# Designing a minibinder against a cyanobacterial DUF3291 protein

A tryptophan, with its broad, flat ring, sits among the leucines of a helical stretch in our target, a DUF3291 domain-containing protein from Cyanophyceae. Nearby lie a short strand and several positively charged side chains.

The target sequence: MLTMSTYVKEAVMVLVSVTRLRLHSLRYLLPFLWYALPAARQAKQASGNLGSQTRITGGLVFWTLTLWQDETAMKTYRDSGVHLQAMPKLRRWCDQSASAHWQQEPAEFPSWPVAEERLRELSRNVWQRGR

The starting binder, 80 residues long: MSEKDEKMERMSDEMLEFVAKNGIEALIKMLSDEDLEGVVENYNEFKDEFDFIKENSGLSEDEFKVVVIAQYFFKKYFGQ

This is the structural model for those sequences.
């Protein structure tokens, strides 16, 4: 019954998405979390989501790594619900926003160092506050 | 920015400033028994998420308690 051919990983391309957000200051943490916590739950419940990991570094830098069946599933999540409501507010809360996505094999999470490197290679910084 | 967003930011600033000056125990003393019960219920509802923030954010214990209390009041006043 179980054979090497039942391991879907080798035949399946998945969409990986990584996001890094840095809050401008602690004053924005609470309103940020008001949207970010439900958005994380929305991702885990979204059709086509294969997994989600989060990490916080330096106290104010929030990383999200999500795995999707395909790009359509990721974009459907991104462009709906509480995630959509939060997107225009990120410019007020954050002084850095970067994201990237790519297709890969096997269907598994990359390591954080790999995800960070891919973010650096593929990202477009959304903004940097001028003063 | 919406009026709702401005209120959330103002509440956040006021709560953080109050605790910085007076300590977390002063904030807790101001809460009704009903609000304290609500804070605990909301914490337990989102326990995994709050525990992750506690373990990874570098927040002080007092700062973390403010996060938990504020999220309850945001839910109460802004309806999620």
């Amino acid at each position: 019954m179980l054979t090497m051919s039942t391991y879907v990983k080798e035949a399946v391309m998945v969409l990986v998405s990584v996001t890094r957000l840095r809050l401008h200051s602690l004053r924005y943490l609470l309103p940020f979390l008001w949207y970010a916590l439900p958005a994380a739950r929305q991702a885990k419940q979204a059709s086509g989501n294969l997994g989600s990991q989060t990490r916080i570094t330096g106290g104010l830098v929030f990383w999200t790594l999500t795995l999707w069946q395909d790009e359509t599933a990721m974009k459907t999540y991104r462009d709906s619900g509480v995630h959509l409501q939060a997107m225009p507010k990120l410019r007020r809360w954050c002084d850095q926003s970067a994201s990237a996505h790519w297709q890969q094999e096997p269907a598994e999470f990359p390591s954080w160092p790999v995800a960070e490197e891919r973010l650096r290679e593929l990202s477009r910084n959304v903004w940097q506050r001028g003063r | 920015m919406s009026e709702k967003d401005e209120k959330m930011e103002r509440m956040s600033d006021e709560m953080l400033e109050f605790v910085a000056k007076n300590g977390i125990e002063a904030l807790i003393k101001m809460l009704s028994d009903e609000d304290l019960e609500g804070v605990v219920e909301n914490y337990n509802e989102f326990k995994d998420e709050f525990d992750f923030i506690k373990e990874n954010s570098g927040l002080s214990e007092d700062e973390f308690k403010v996060v938990v209390i504020a999220q309850y009041f945001f839910k109460k006043y802004f309806g999620q």

All structures and binding outcomes here are predictions from modeled complexes, with nothing measured. Each step mutated the current lead, meaning the best design so far. The first lead was the starting binder, which the model could not place confidently on the target.

## 1. D5S and F74M

The paired mutations D5S and F74M scored below the starting binder. They removed a negative charge from helix 1 and an aromatic ring from helix 4. Neither design had a reliable placement, so contacts could not explain the drop.

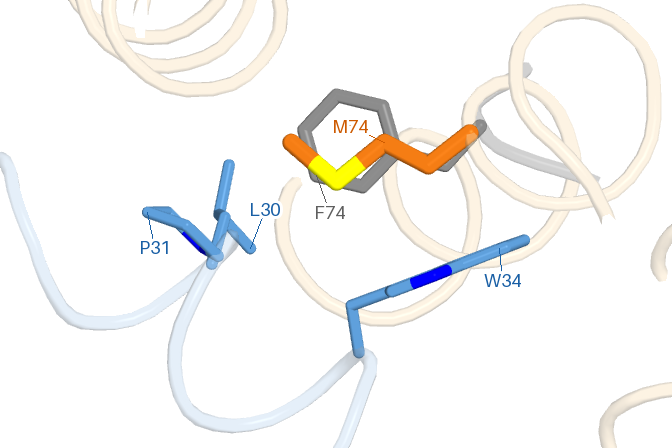
F74M is shown near target L30, P31 and W34, with the old side chain gray, the new one orange and target residues blue. Here and below, any dashes link polar atoms that lie close in one sampled model; some don't hold up in repeat predictions, and the text doesn't count them.

## 2. A70R

A70R was disfavored by the calculation. It put a long, charged side chain in place of a methyl group on helix 4. The binding mode remained uncertain, leaving the cause open.

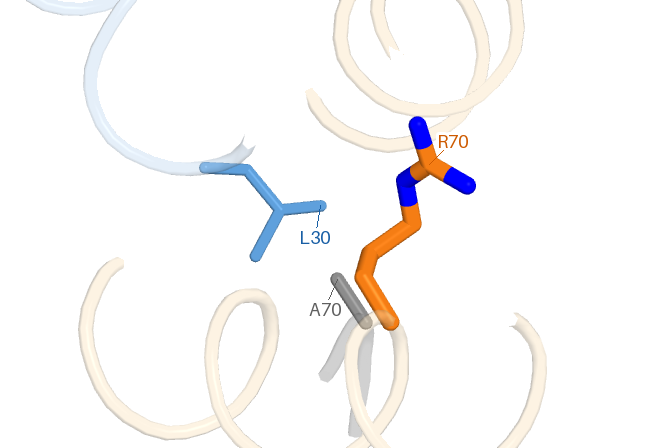
A70R is shown with target L30.

## 3. D5N

With D5N, predicted binding was reduced. Asparagine keeps roughly the shape of aspartate without its charge, so the charge on helix 1 may have mattered, though there was no dependable complex to check.

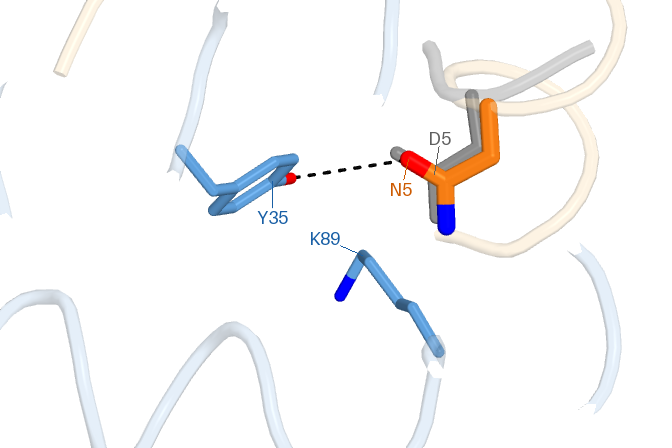
D5N is shown with target Y35 and K89.

## 4. F74T

F74T was computed to be unfavorable. Threonine offers far less nonpolar surface than phenylalanine and suits a helix less well. Either could have contributed, but the binder again had no settled position.

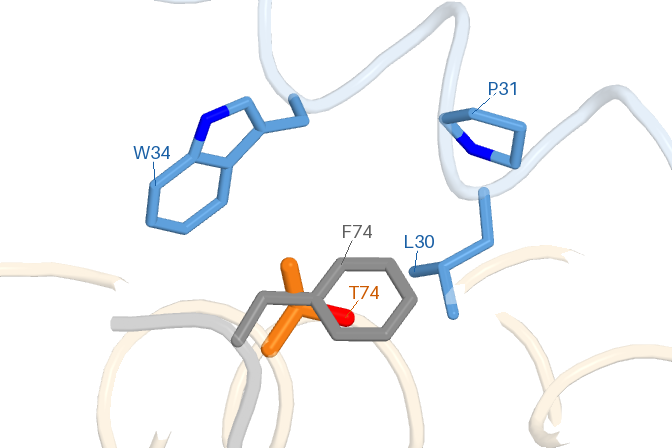
F74T is shown with target L30, P31 and W34.

## 5. F46Y

F46Y scored far above the starting binder and became the current lead. A confident complex now appeared, with the tyrosine on helix 3 resting against target L37 and R41. A ring with a polar tip plausibly suits a spot between a leucine and an arginine, although these contacts did not explain why one hydroxyl changed so much.

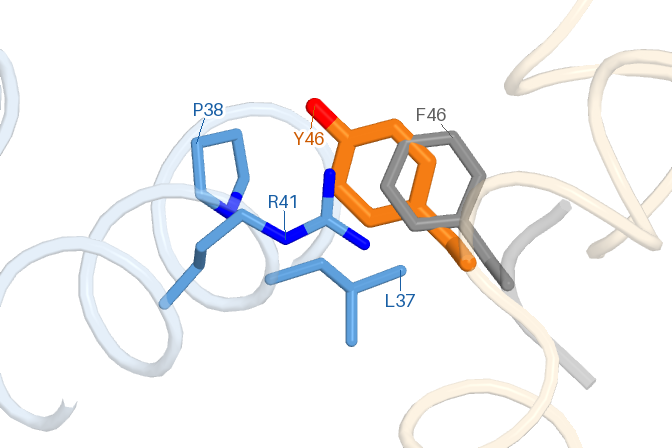
F46Y is shown with target L37, P38 and R41.

## 6. Q71D

Q71D was strongly disfavored by the calculation. From helix 4, the glutamine had hydrogen-bonded to the target backbone at L30 and W34 while touching L33. Aspartate is shorter, charged and lacks the amide's donor group, which probably explains why the confident complex disappeared.

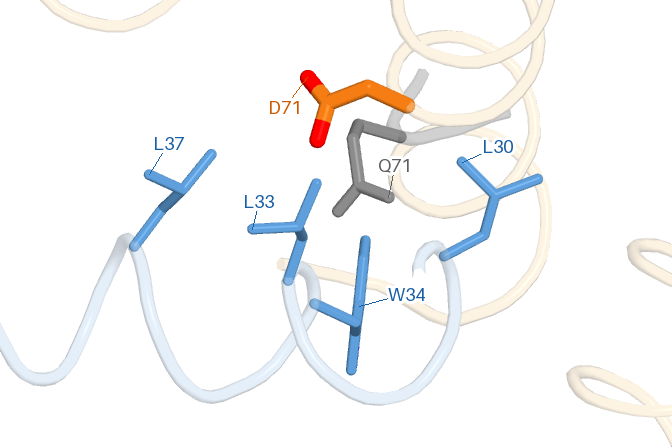
Q71D is shown with target L30, L33, W34 and L37.

## 7. L16V

L16V left predicted binding about the same, and the lead stayed. The leucine on helix 1 had lain against target L30, which the shorter valine only grazed. Apparently that contact could loosen at little cost.

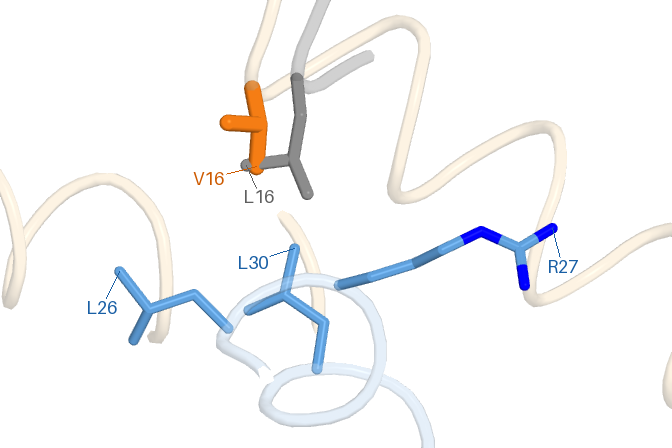
L16V is shown with target L26, R27 and L30.

## 8. N56Q

N56Q improved predicted binding and was carried forward. The asparagine on helix 3 had simply leaned on I56 in the target's strand. Glutamine, one carbon longer, kept that contact and added a hydrogen bond to the same residue's backbone. The extra reach likely accounted for the gain, even as binder Y46 lost touch with target L37.

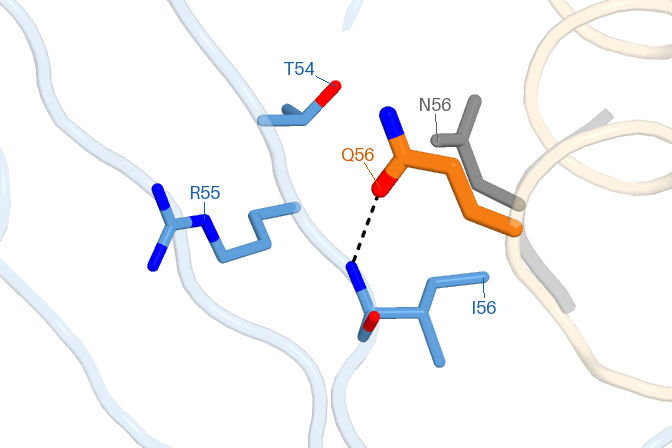
N56Q is shown with target T54, R55 and I56.

## 9. S57T

S57T scored about level with the current lead and was set aside. On helix 3, threonine's extra methyl group turned a glancing contact with target I56 into real packing, and binder Y46 regained target L37. However, binder F52 lost target R55 and binder V67 lost target L33, so the changes may have canceled.

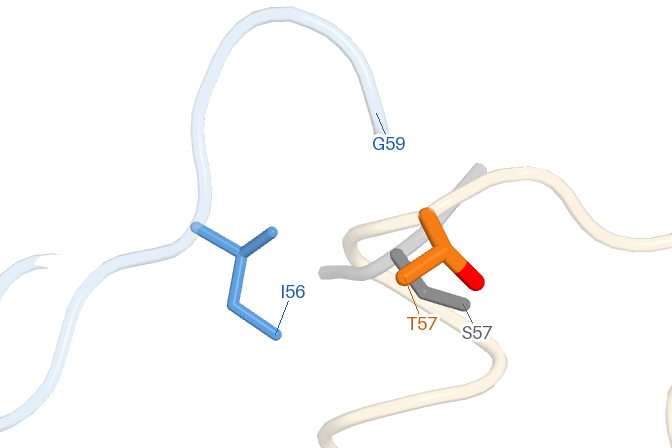
S57T is shown with target I56 and G59.

## 10. F50W

The F50W variant was expected to be a weaker binder. Phenylalanine on helix 3 had only brushed target L37, whereas tryptophan pressed against both L33 and L37. Yet binder L16 and V67 both came off target L30, and binder E49 switched its salt bridge from target R41 to K44. The larger ring seems to have improved its own packing by displacing other parts of the interface.

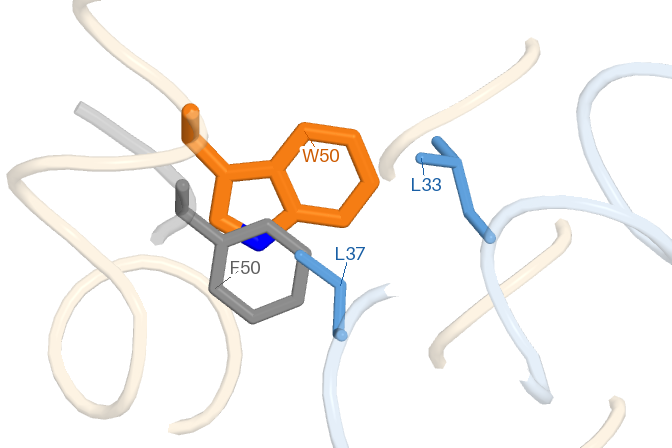
F50W is shown with target L33 and L37.

## 11. V66A

V66A scored below the current lead. The valine on helix 4 had made only faint contact with target L30, and alanine made no lasting contact. Binder F74 picked up target P31, but binder V67 lost target L33. Valine may have helped to seat its helix.

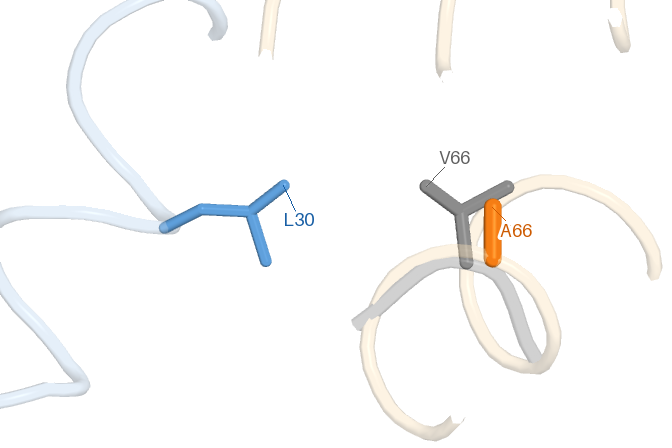
V66A is shown with target L30.

## 12. Q56Y and G79I

Together, Q56Y and G79I sharply reduced predicted binding. The first removed the amide that bonded to the backbone of target I56. The second added bulk at a loop glycine that had skimmed target W34. The binder could no longer be placed reliably, and either mutation could have been responsible.

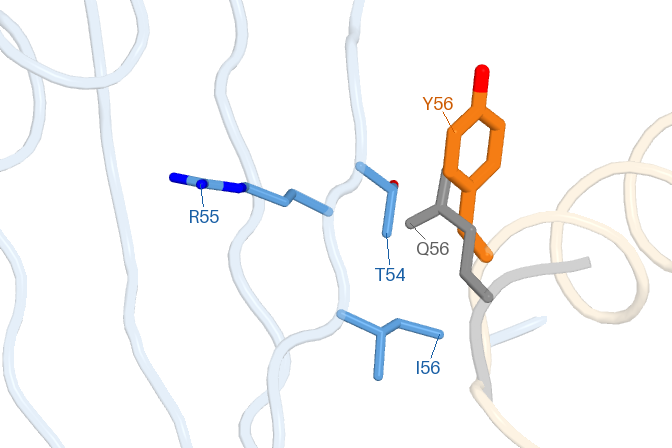
Q56Y is shown with target T54, R55 and I56.

## 13. E9K and S12A

The combination of E9K and S12A was computed to be highly unfavorable. On helix 1, E9 had formed a salt bridge with target R92, hydrogen-bonded to W93 and touched P31, while binder S12 lay against target L30. The variant had no trustworthy placement. A lysine facing an arginine was the natural suspect, though this step could not separate the mutations.

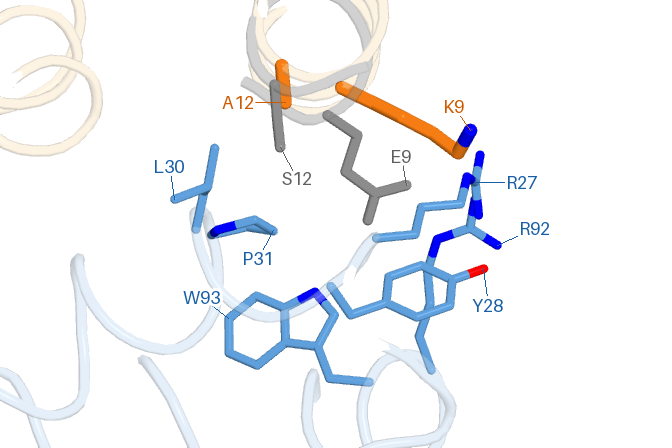
E9K and S12A are laid onto the earlier design's pose, with target R27, L30, P31, R92 and W93 among the residues drawn.

## 14. Q56H

Q56H scored far below the current lead. Histidine lost the hydrogen bond to the backbone of target I56 and scarcely reached that residue, although binder L16 gained target L26. Since asparagine and tyrosine had also fared worse here, the position seemed to need an amide on a sufficiently long, flexible arm.

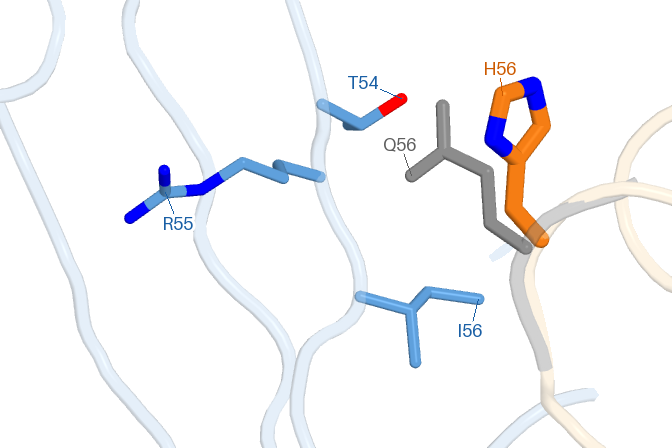
Q56H is shown with target T54, R55 and I56.

## 15. S12A and S57T

S12A with S57T was favored by the calculation, and both mutations entered the lead. Alanine kept serine's contact with target L30, and threonine again settled against target I56. Binder L16 gained target L26 and R27, and binder Y46 regained target L37, while binder F52, L59 and V67 lost contacts.

Because S57T alone had been neutral, alanine probably made the difference, by itself or in concert with threonine. It favors helices and suits a leucine neighbor better than serine does. This also pointed toward E9K as the problem in step 13.

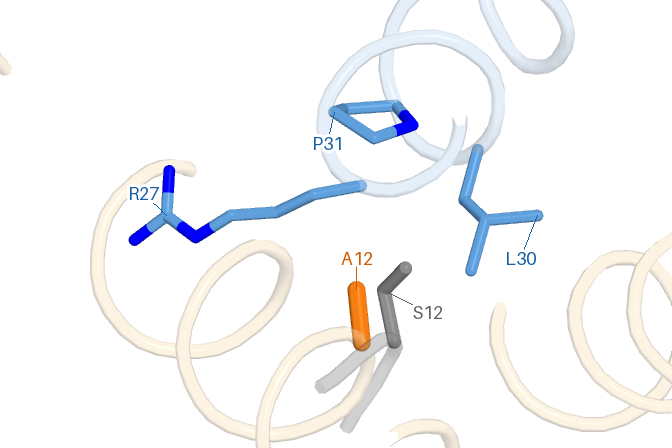
S12A is shown with target R27, L30 and P31.

## 16. A20E

Predicted binding was essentially unchanged by A20E, which was not kept. Neither side chain at this helix 1 position held a contact with the target, so the new charge presumably had little to act on.

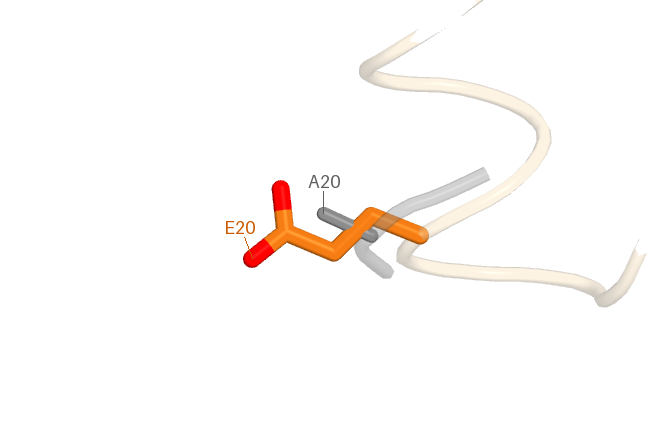
A20E is shown, with no target residue close enough to be drawn.

## 17. Y46F and E49D

Y46F with E49D scored roughly the same as the current lead, which stayed in place. On helix 3, phenylalanine kept target R41 but lost L37, while aspartate preserved both glutamate's salt bridge to R41 and its contact with L37. Binder E45 and F50 lost contacts, and binder M8 and E9 gained some. The hydroxyl that had mattered so much in step 5 thus appeared dispensable in this setting.

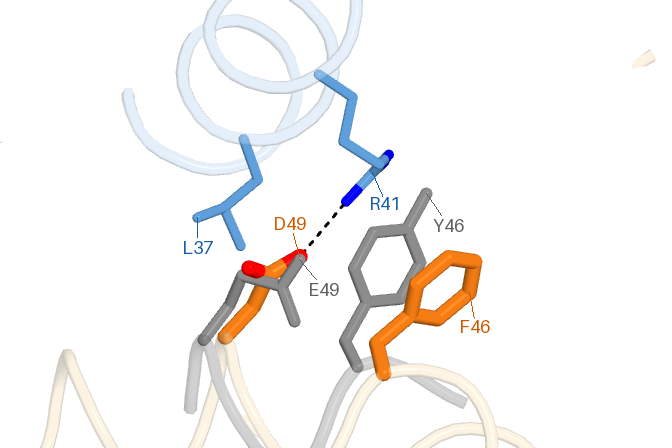
E49D and Y46F are shown with target L37 and R41.

## 18. F74I

F74I was expected to give a much weaker binder. The phenylalanine on helix 4 had nestled against target L30 and W34, and with isoleucine the confident complex was lost. Given the earlier results with methionine and threonine, the flat aromatic ring probably mattered beyond simply being nonpolar.

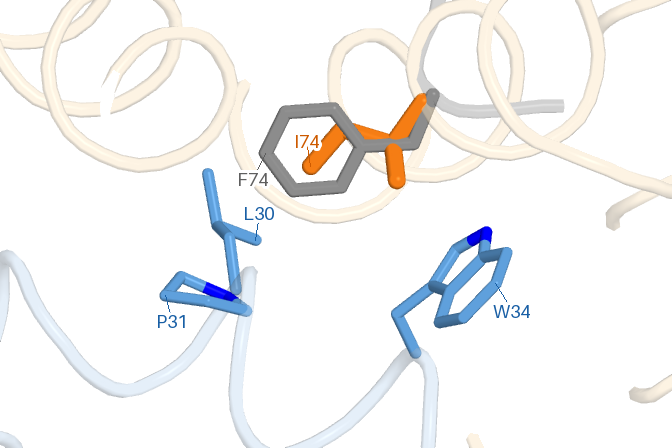
F74I is shown with target L30, P31 and W34.

## What this target wants from a binder

The best design came from step 15 and carried S12A, F46Y, N56Q and S57T. It scored far above the start, with a confidently predicted interface.

Its sequence: MSEKDEKMERMADEMLEFVAKNGIEALIKMLSDEDLEGVVENYNEYKDEFDFIKEQTGLSEDEFKVVVIAQYFFKKYFGQ

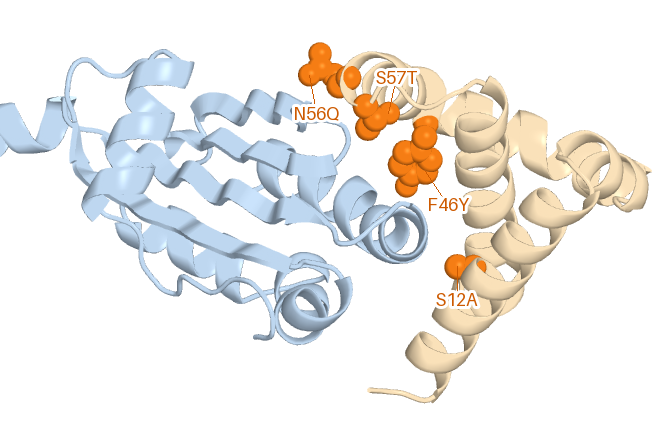
The whole final complex is shown with the target pale blue, the binder pale orange and the side chains that differ from the start as orange spheres.

The predictions favor nonpolar cover for target L30 and W34, with an aromatic ring at binder position 74 and small alanines at 12 and 70. They also favor glutamines that reach the target backbone, binder Q71 at target L30 and W34, and binder Q56 at target I56, where binder T57 adds packing.

Around that core, the modeled interface pairs acids with the target's basic residues: binder D5 with K89, E9 with R92, D13 with R27 and E49 with R41. An aromatic residue at binder position 46 also lies against target R41, with tyrosine much preferred in the starting sequence.

The calculations argue against removing the ring at binder position 74, shortening either glutamine, putting a ring at 56, enlarging F50 or trimming V66. Less certainly, they discourage neutralizing D5 or placing positive charge at 9 or 70. Extra contacts at one residue were not enough, and had to be weighed against what the rest of the interface gave up.